# A nanobody against 6-carboxy-5,6,7,8-tetrahydropterin synthase

The surface covered by this nanobody, on the bacterial enzyme 6-carboxy-5,6,7,8-tetrahydropterin synthase, was a patchwork of loops, strands and short helical segments. It presented phenylalanine, methionine and valine among polar and charged neighbours. All structures and binding effects described here were computed, not measured.

Target sequence: MKFELKQHFQIESARFLPHLPASHPCSRMHGHSFKLILTLVGDLDPKIGWVIDYNDIQAVMKPFLDQIDHRVLNEVPGLENPTSELLAKWLYDKARPVLPTLVKVTVAETPATECSYPVI

Starting nanobody: EVQLVESGGGLVQPGGSLTLSCAASGFISNIAITAWYRQAPGKKRELVAGISRLGVTKYMDSVKGRFTISRDNAKNSVYLQMNSLRAEDTAVYYCATLRFLRHGIEEVWGQGTLVTVSS

Structure prediction before any mutation:
């Protein structure tokens, strides 16, 4: 029996998008309060009855979040072009090996829009 | 509070050079990015060049190879070296910073410095 868990995080990050023309409004240097949502899917532990301890998700994710929170994303290896899509992929690729139940990362740069990776 | 003071603008002939300076003062901790923008009359403000604290840079295509952005952390200053100036480089140049607060991000702008390139 599969259950879905969502763990929310928030970071403050700055970026510029290197491949947009200078006249484009989004070519400006920008700061965002990004909302990050990890979606995990798994079976219950047969003894405890949960999928995973939320505190363990938070502890495992801290070193990855420390690389991007209060940082200029363009300075992070692998985020030289830090679109919301590539940030979602970067975080998924970093987290998946240590969170095998992780199925999706969602990045929202505003409350109105979000981007998820991968597509299921 | 952060204040930015631009200097180095002026009148120059085509092919000439100028160095713009942006000096930051006040609460300057956690400045993440400093950038130069320009605005010609009747046009939108556009990014010219930017530099992060660790030295990652961006340049608009038309200034690549002619302009160089640099920083001097000891003086809390960012410079724009402008070489091979052209008439289309005529604009008011603005320095702006992005800095992290405990909660949120602050954008601060200078007053601008005029660069005129004419024969």
């Amino acid at each position: 029996m599969k259950f879905e868990l969502k763990q929310h995080f928030q970071i403050e990050s700055a970026r510029f998008l290197p491949h947009l023309p200078a006249s484009h409004p989004c070519s400006r240097m920008h700061g965002h309060s990004f909302k990050l949502i990890l979606t995990l899917v798994g079976d219950l532990d047969p003894k405890i009855g949960w999928v995973i301890d939320y505190n363990d998700i938070q502890a495992v994710m801290k070193p990855f979040l420390d690389q991007i929170d209060h940082r200029v994303l363009n300075e992070v290896p692998g985020l030289e072009n830090p679109t919301s899509e590539l940030l979602a992929k970067w975080l998924y690729d970093k987290a998946r090996p240590v969170l095998p139940t992780l199925v999706k990362v969602t990045v929202a740069e505003t409350p109105a829009t979000e981007c998820s990776y991968p597509v299921i | 509070e952060v204040q930015l003071v631009e200097s180095g603008g002026g009148l120059v002939q085509p092919g000439g050079s100028l160095t713009l300076s942006c000096a930051a003062s006040g609460f300057i901790s956690n400045i993440a990015i400093t950038a130069w923008y320009r605005q010609a009359p009747g046009k939108k403000r556009e990014l010219v060049a930017g530099i992060s604290r660790l030295g990652v840079t961006k340049y608009m295509d038309s200034v690549k190879g002619r302009f160089t952005i640099s920083r001097d952390n000891a003086k809390n200053s960012v410079y724009l070296q402008m070489n091979s100036l052209r008439a289309e480089d005529t604009a008011v140049y603005y320095c702006a910073t992005l800095r992290f607060l405990r909660h949120g991000i602050e954008e601060v702008w200078g007053q601008g410095t005029l660069v005129t390139v004419s024969s």

Numbering runs sequentially along each chain, without an antibody scheme. Each round altered the reference, meaning the best design up to that point.

## Round 1: V56Y

In simulations of the complex, the V56Y variant was predicted to bind about as favorably as the starting design. V56, in CDR2, lay against target N74 and E75; tyrosine kept those partners and reached F16. Binder L47 and I105 also gained contact with target F16 and E12, respectively. The added contact brought no clear advantage, and valine stayed.

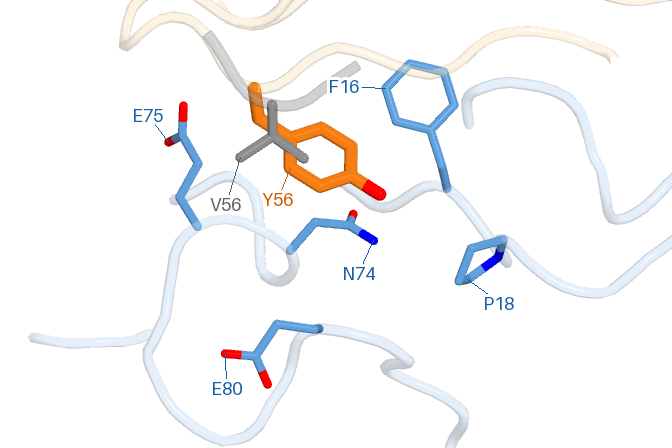
V56Y, with the old side chain gray, the new one orange, and target residues including F16, N74 and E75 blue. Here and below, any dashes link polar atoms that lie close in one sampled model; only those that persist from model to model count as bonds in the text.

## Round 2: F100Y

F100Y produced much looser predicted binding than the reference. F100, in CDR3, nestled among target S13, A14, H70 and R71, whereas the variant could not be placed reliably. Tyrosine adds only a hydroxyl, which suggests that this site lacked room or a hydrogen-bonding partner for it. Phenylalanine was retained.

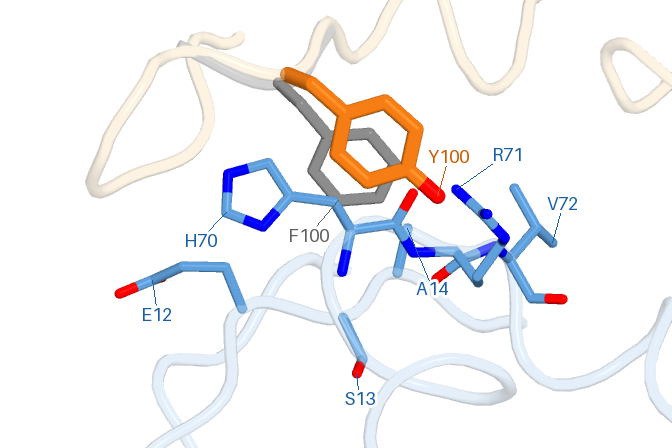
F100Y laid onto the earlier pose, beside target S13, A14, H70 and R71.

## Round 3: L54W/G55E/L98I/I105L

The binder with L54W/G55E/L98I/I105L was predicted to fall far short of the reference and was dropped. In CDR2, L54 had hydrogen-bonded through its backbone to target E75, which G55 grazed. In CDR3, L98 had covered target M29 and H30, and I105 target G31 and H32. No dependable pose emerged. Charge repulsion near E75 or reshaped hydrophobic contacts could have contributed.

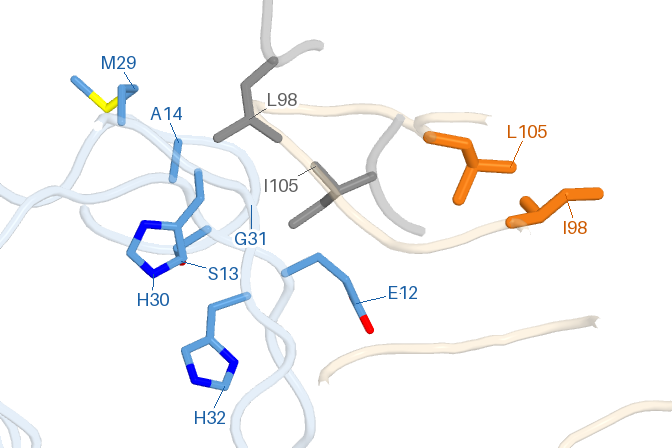
I105L and L98I near target M29, H30, G31 and H32.

## Round 4: A32L/G55Y/L98T/F100E

The A32L/G55Y/L98T/F100E variant was modelled as a much weaker binder, leaving the reference in place. Binder A32 and G55 had only brushed target V72 and E75, but L98 and F100 had made substantial contacts. Making that pair polar plausibly removed useful hydrophobic surface, although the variant's placement was uncertain and no change was isolated.

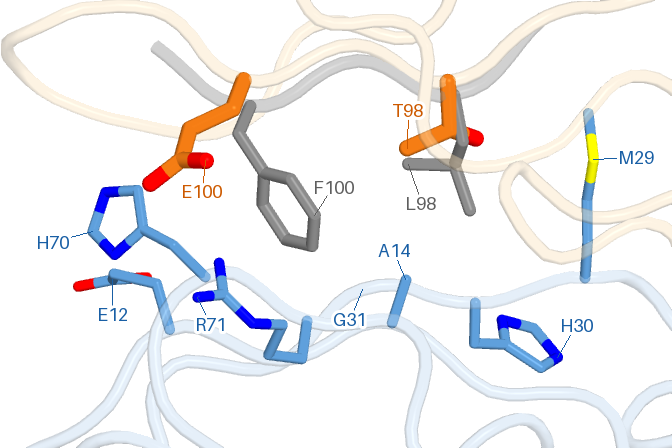
F100E and L98T laid onto the earlier pose, with target M29, H30, H70 and R71.

## Round 5: I28T/I31E/R102A/H103R

For I28T/I31E/R102A/H103R, computed affinity was far lower than for the reference, and the set was discarded. Binder I28, I31 and H103 had no persistent target partners, and R102 only skimmed target H70. These sparse contacts did not explain the decline or the lack of a credible pose.

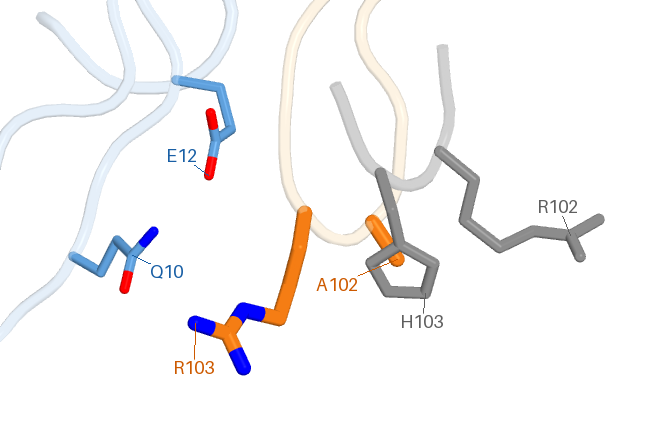
H103R and R102A with target Q10 and E12.

## Round 6: L54T/T97N/L98M/G104D

Simulations predicted that L54T/T97N/L98M/G104D would bind far less favorably than the reference, and it was set aside. Besides replacing the interface leucines, it altered T97, at the fringe of target M29, and G104, near target E12. Aspartate may have repelled E12 or restricted the loop, but there was no trustworthy pose in which to check this.

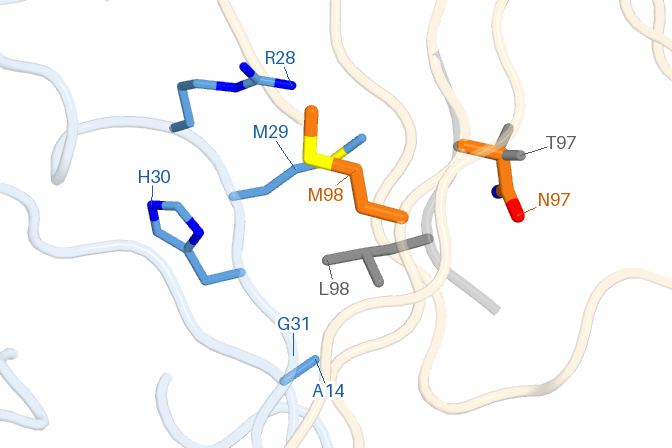
L98M and T97N laid onto the earlier pose, near target R28, M29 and H30.

## Round 7: T34N/S52I/L54T/T57R

T34N/S52I/L54T/T57R gave looser predicted binding, so the reference stood. Binder T34 and T57 had been marginal contacts, whereas S52 had touched target V72 and, like the L54 backbone, hydrogen-bonded to target E75. Isoleucine lacks serine's hydroxyl, one possible cause among several in a variant whose pose remained unresolved.

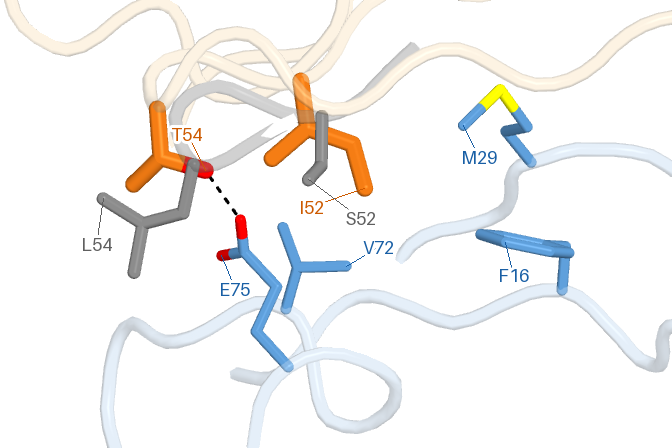
S52I and L54T with target F16, M29, V72 and E75.

## Round 8: G55H

The binder with G55H roughly matched the reference in predicted affinity. Glycine had grazed target E75, and histidine found no lasting partner. This CDR2 position apparently tolerated a larger side chain without using it. Glycine was kept.

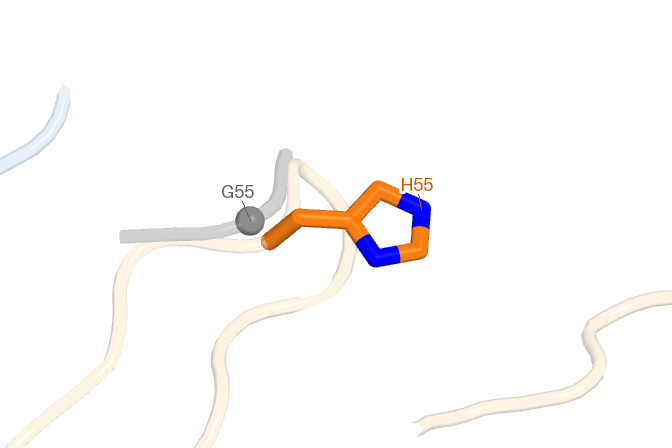
G55H, with no target residue close enough to be drawn.

## Round 9: G50L

The G50L variant was a stronger predicted binder and became the reference. Glycine at this CDR2 position had made no steady contact, while leucine reached target F16, probably filling a gap beside the ring. Meanwhile, binder I33 lost contact with F16, K58 its hydrogen bond to the target L17 backbone, and E107 its salt bridge to target R28. The new hydrophobic contact seemed to outweigh those losses.

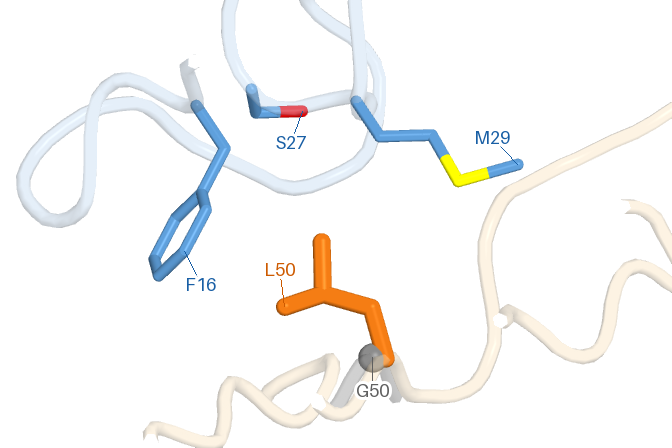
G50L beside target F16, S27 and M29.

## Round 10: I33M

With I33M, computed affinity was higher than for the reference, and the change was carried forward alongside G50L. I33, in CDR1, had rested against target M29 and V72. Methionine preserved both contacts and extended to target A14 and R15, presumably because its longer, unbranched chain could follow the surface further.

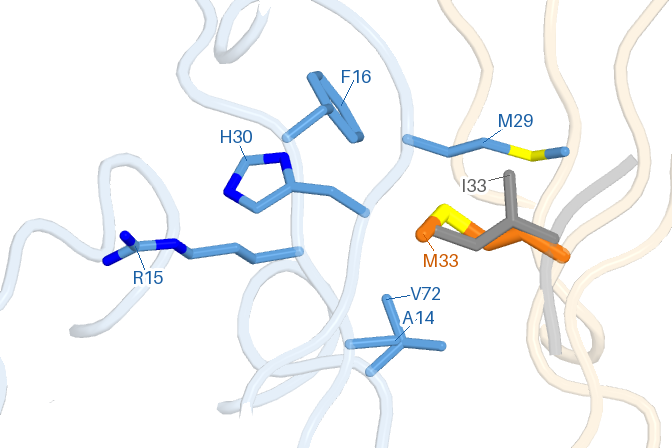
I33M among target A14, R15, M29 and V72.

## Round 11: A96L

In simulations, the A96L variant was predicted to bind much less favorably than the reference. A96, at the base of CDR3, had scarcely reached target M29. Leucine pressed against it, while binder M33 gained target F16 and binder L47 lost target R28. The added bulk may have disturbed the surrounding fit, and alanine stayed.

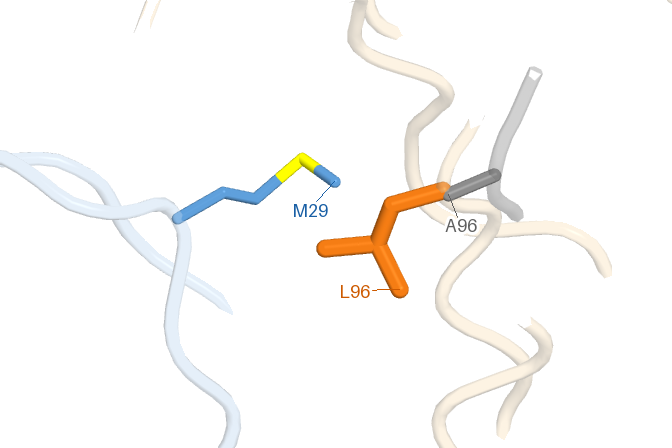
A96L next to target M29.

## Round 12: H103S

H103S produced predicted binding about equivalent to the reference and was not adopted. Histidine and serine both made only glancing contact with target E12, suggesting that this CDR3 side chain contributed little.

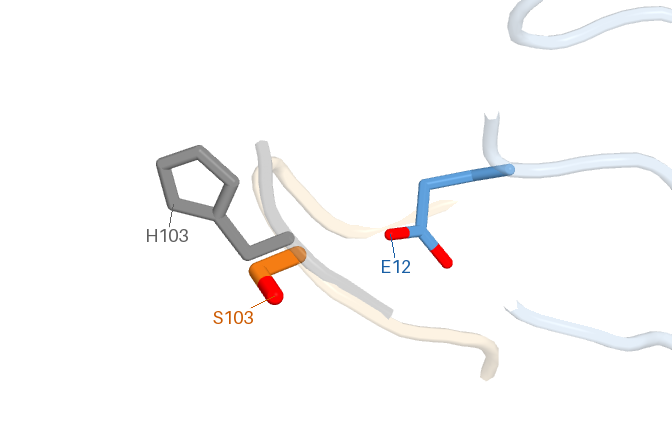
H103S next to target E12.

## Round 13: A96R

The binder with A96R was predicted to underperform the reference by a wide margin and was rejected. Arginine contacted target M29 and hydrogen-bonded to its backbone. Binder M33 gained target F16, and new hydrogen bonds joined the binder R45 backbone to target R28 and binder K58 to the target L17 backbone. These gains did not explain the result. Since leucine also fared poorly, crowding was a plausible shared cause.

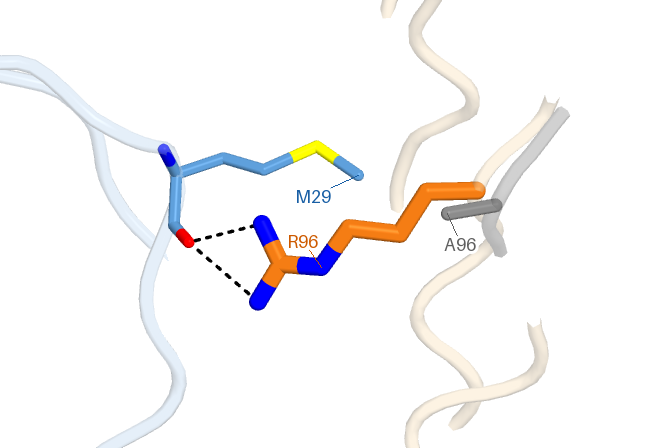
A96R next to target M29.

## Round 14: L50G/L54R/L98N/I105T

The L50G/L54R/L98N/I105T variant was modelled as a far weaker binder, with no settled pose, and the reference held. It removed aliphatic side chains that had met target F16, M29, H30, G31 and E75. Undoing G50L probably cost something, given round 9, but the other contributions could not be separated.

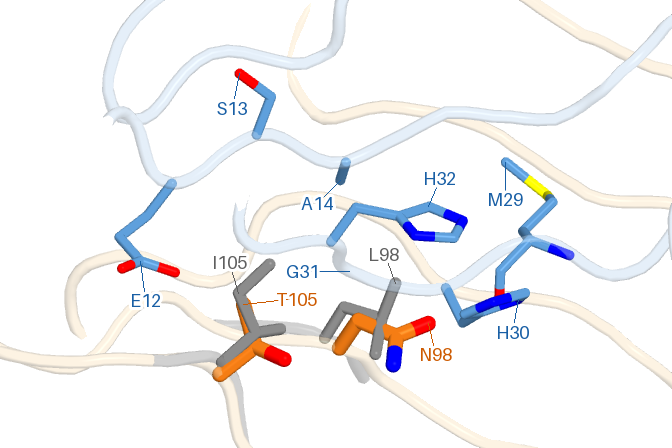
I105T and L98N near target M29, H30, G31 and H32.

## Round 15: S52R

For S52R, expected affinity was far below that of the reference. Serine had fitted against target V72 and E75, hydrogen-bonding to the latter; arginine yielded no convincing pose. Although its charge complements glutamate, it was probably too large for the space, as isoleucine may have been in round 7. Serine remained.

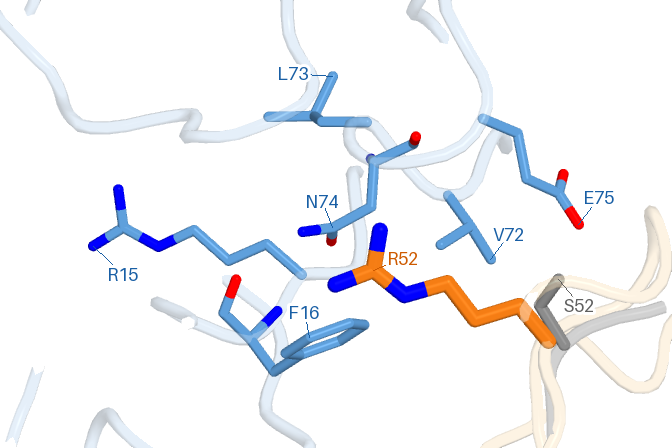
S52R laid onto the earlier pose, with target F16, V72, N74 and E75.

## Round 16: I28T/S29D/R102L/H103Y

In simulations, I28T/S29D/R102L/H103Y was predicted to bind more favorably than the reference and replaced it. CDR1 positions 28 and 29 still lacked steady contacts, L102 kept the backbone hydrogen bond that R102 had by then formed to target H70, and Y103 merely brushed target E12. The contacts therefore left the gain unexplained, and no single change could be credited.

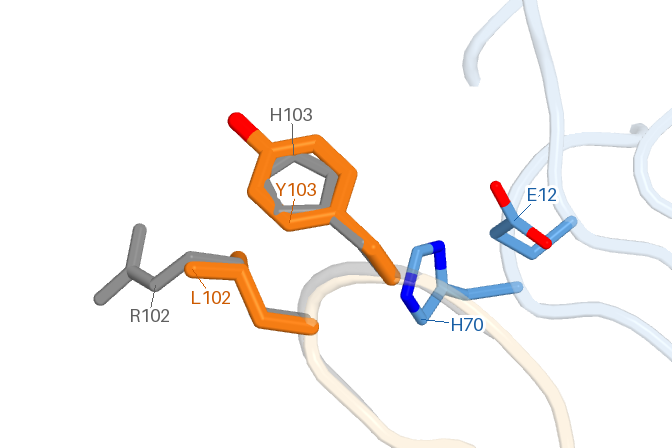
R102L and H103Y with target E12 and H70.

## Round 17: A32Y/S52M/L54G/L98W

A32Y/S52M/L54G/L98W produced much looser predicted binding than the reference and was not kept. It enlarged binder A32 near target A14 and V72, removed the S52 hydroxyl and L54 side chain beside target E75, and put tryptophan where L98 had met target M29 and H30. Crowding and lost contacts were both possible causes, but the complex could not be modelled with confidence.

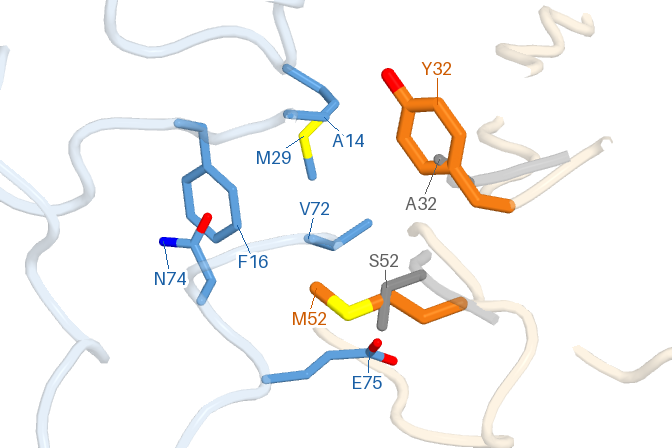
S52M and A32Y near target A14, F16, V72 and E75.

## The final design and what the target favors

The best design came from round 16 and carried I28T/S29D/I33M/G50L/R102L/H103Y. It was predicted to bind far better than the start, with a confidently modelled interface.

Final sequence: EVQLVESGGGLVQPGGSLTLSCAASGFTDNIAMTAWYRQAPGKKRELVALISRLGVTKYMDSVKGRFTISRDNAKNSVYLQMNSLRAEDTAVYYCATLRFLLYGIEEVWGQGTLVTVSS

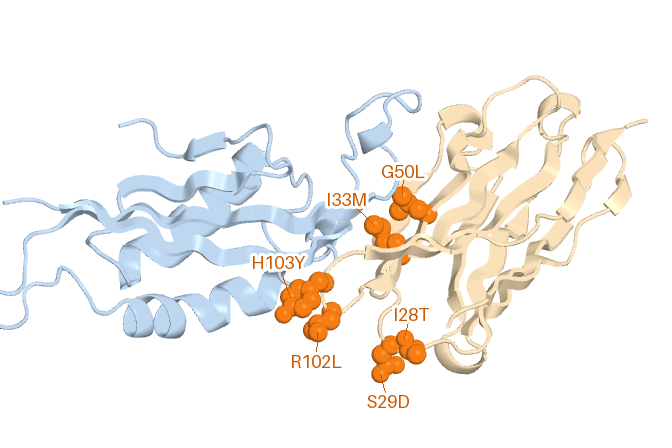
The final complex, with the target pale blue, the binder pale orange and side chains differing from the start as orange spheres.

The predictions favored well-fitted hydrophobic cover around target F16, M29 and V72, supplied by binder L50, M33 and L98, with phenylalanine at binder position 100 against target A14, H70 and R71. Single changes supported the choices at 33, 50 and 100; L98, like I105 over target G31 and H32, was only changed in combinations. Polar anchors completed the modelled interface: the small S52 and the backbone of binder residues 53 and 54 engaged target E75, while the CDR3 backbone engaged target H70 and E12.

The predictions argued against bulk at binder positions 52 and 96, a ring hydroxyl at 100, and replacing several interface residues at once. Positions 55, 56 and 103 tolerated the single changes tried, without clear benefit. Added contact was favored where there seemed to be space to fill, and was no guarantee of tighter predicted binding.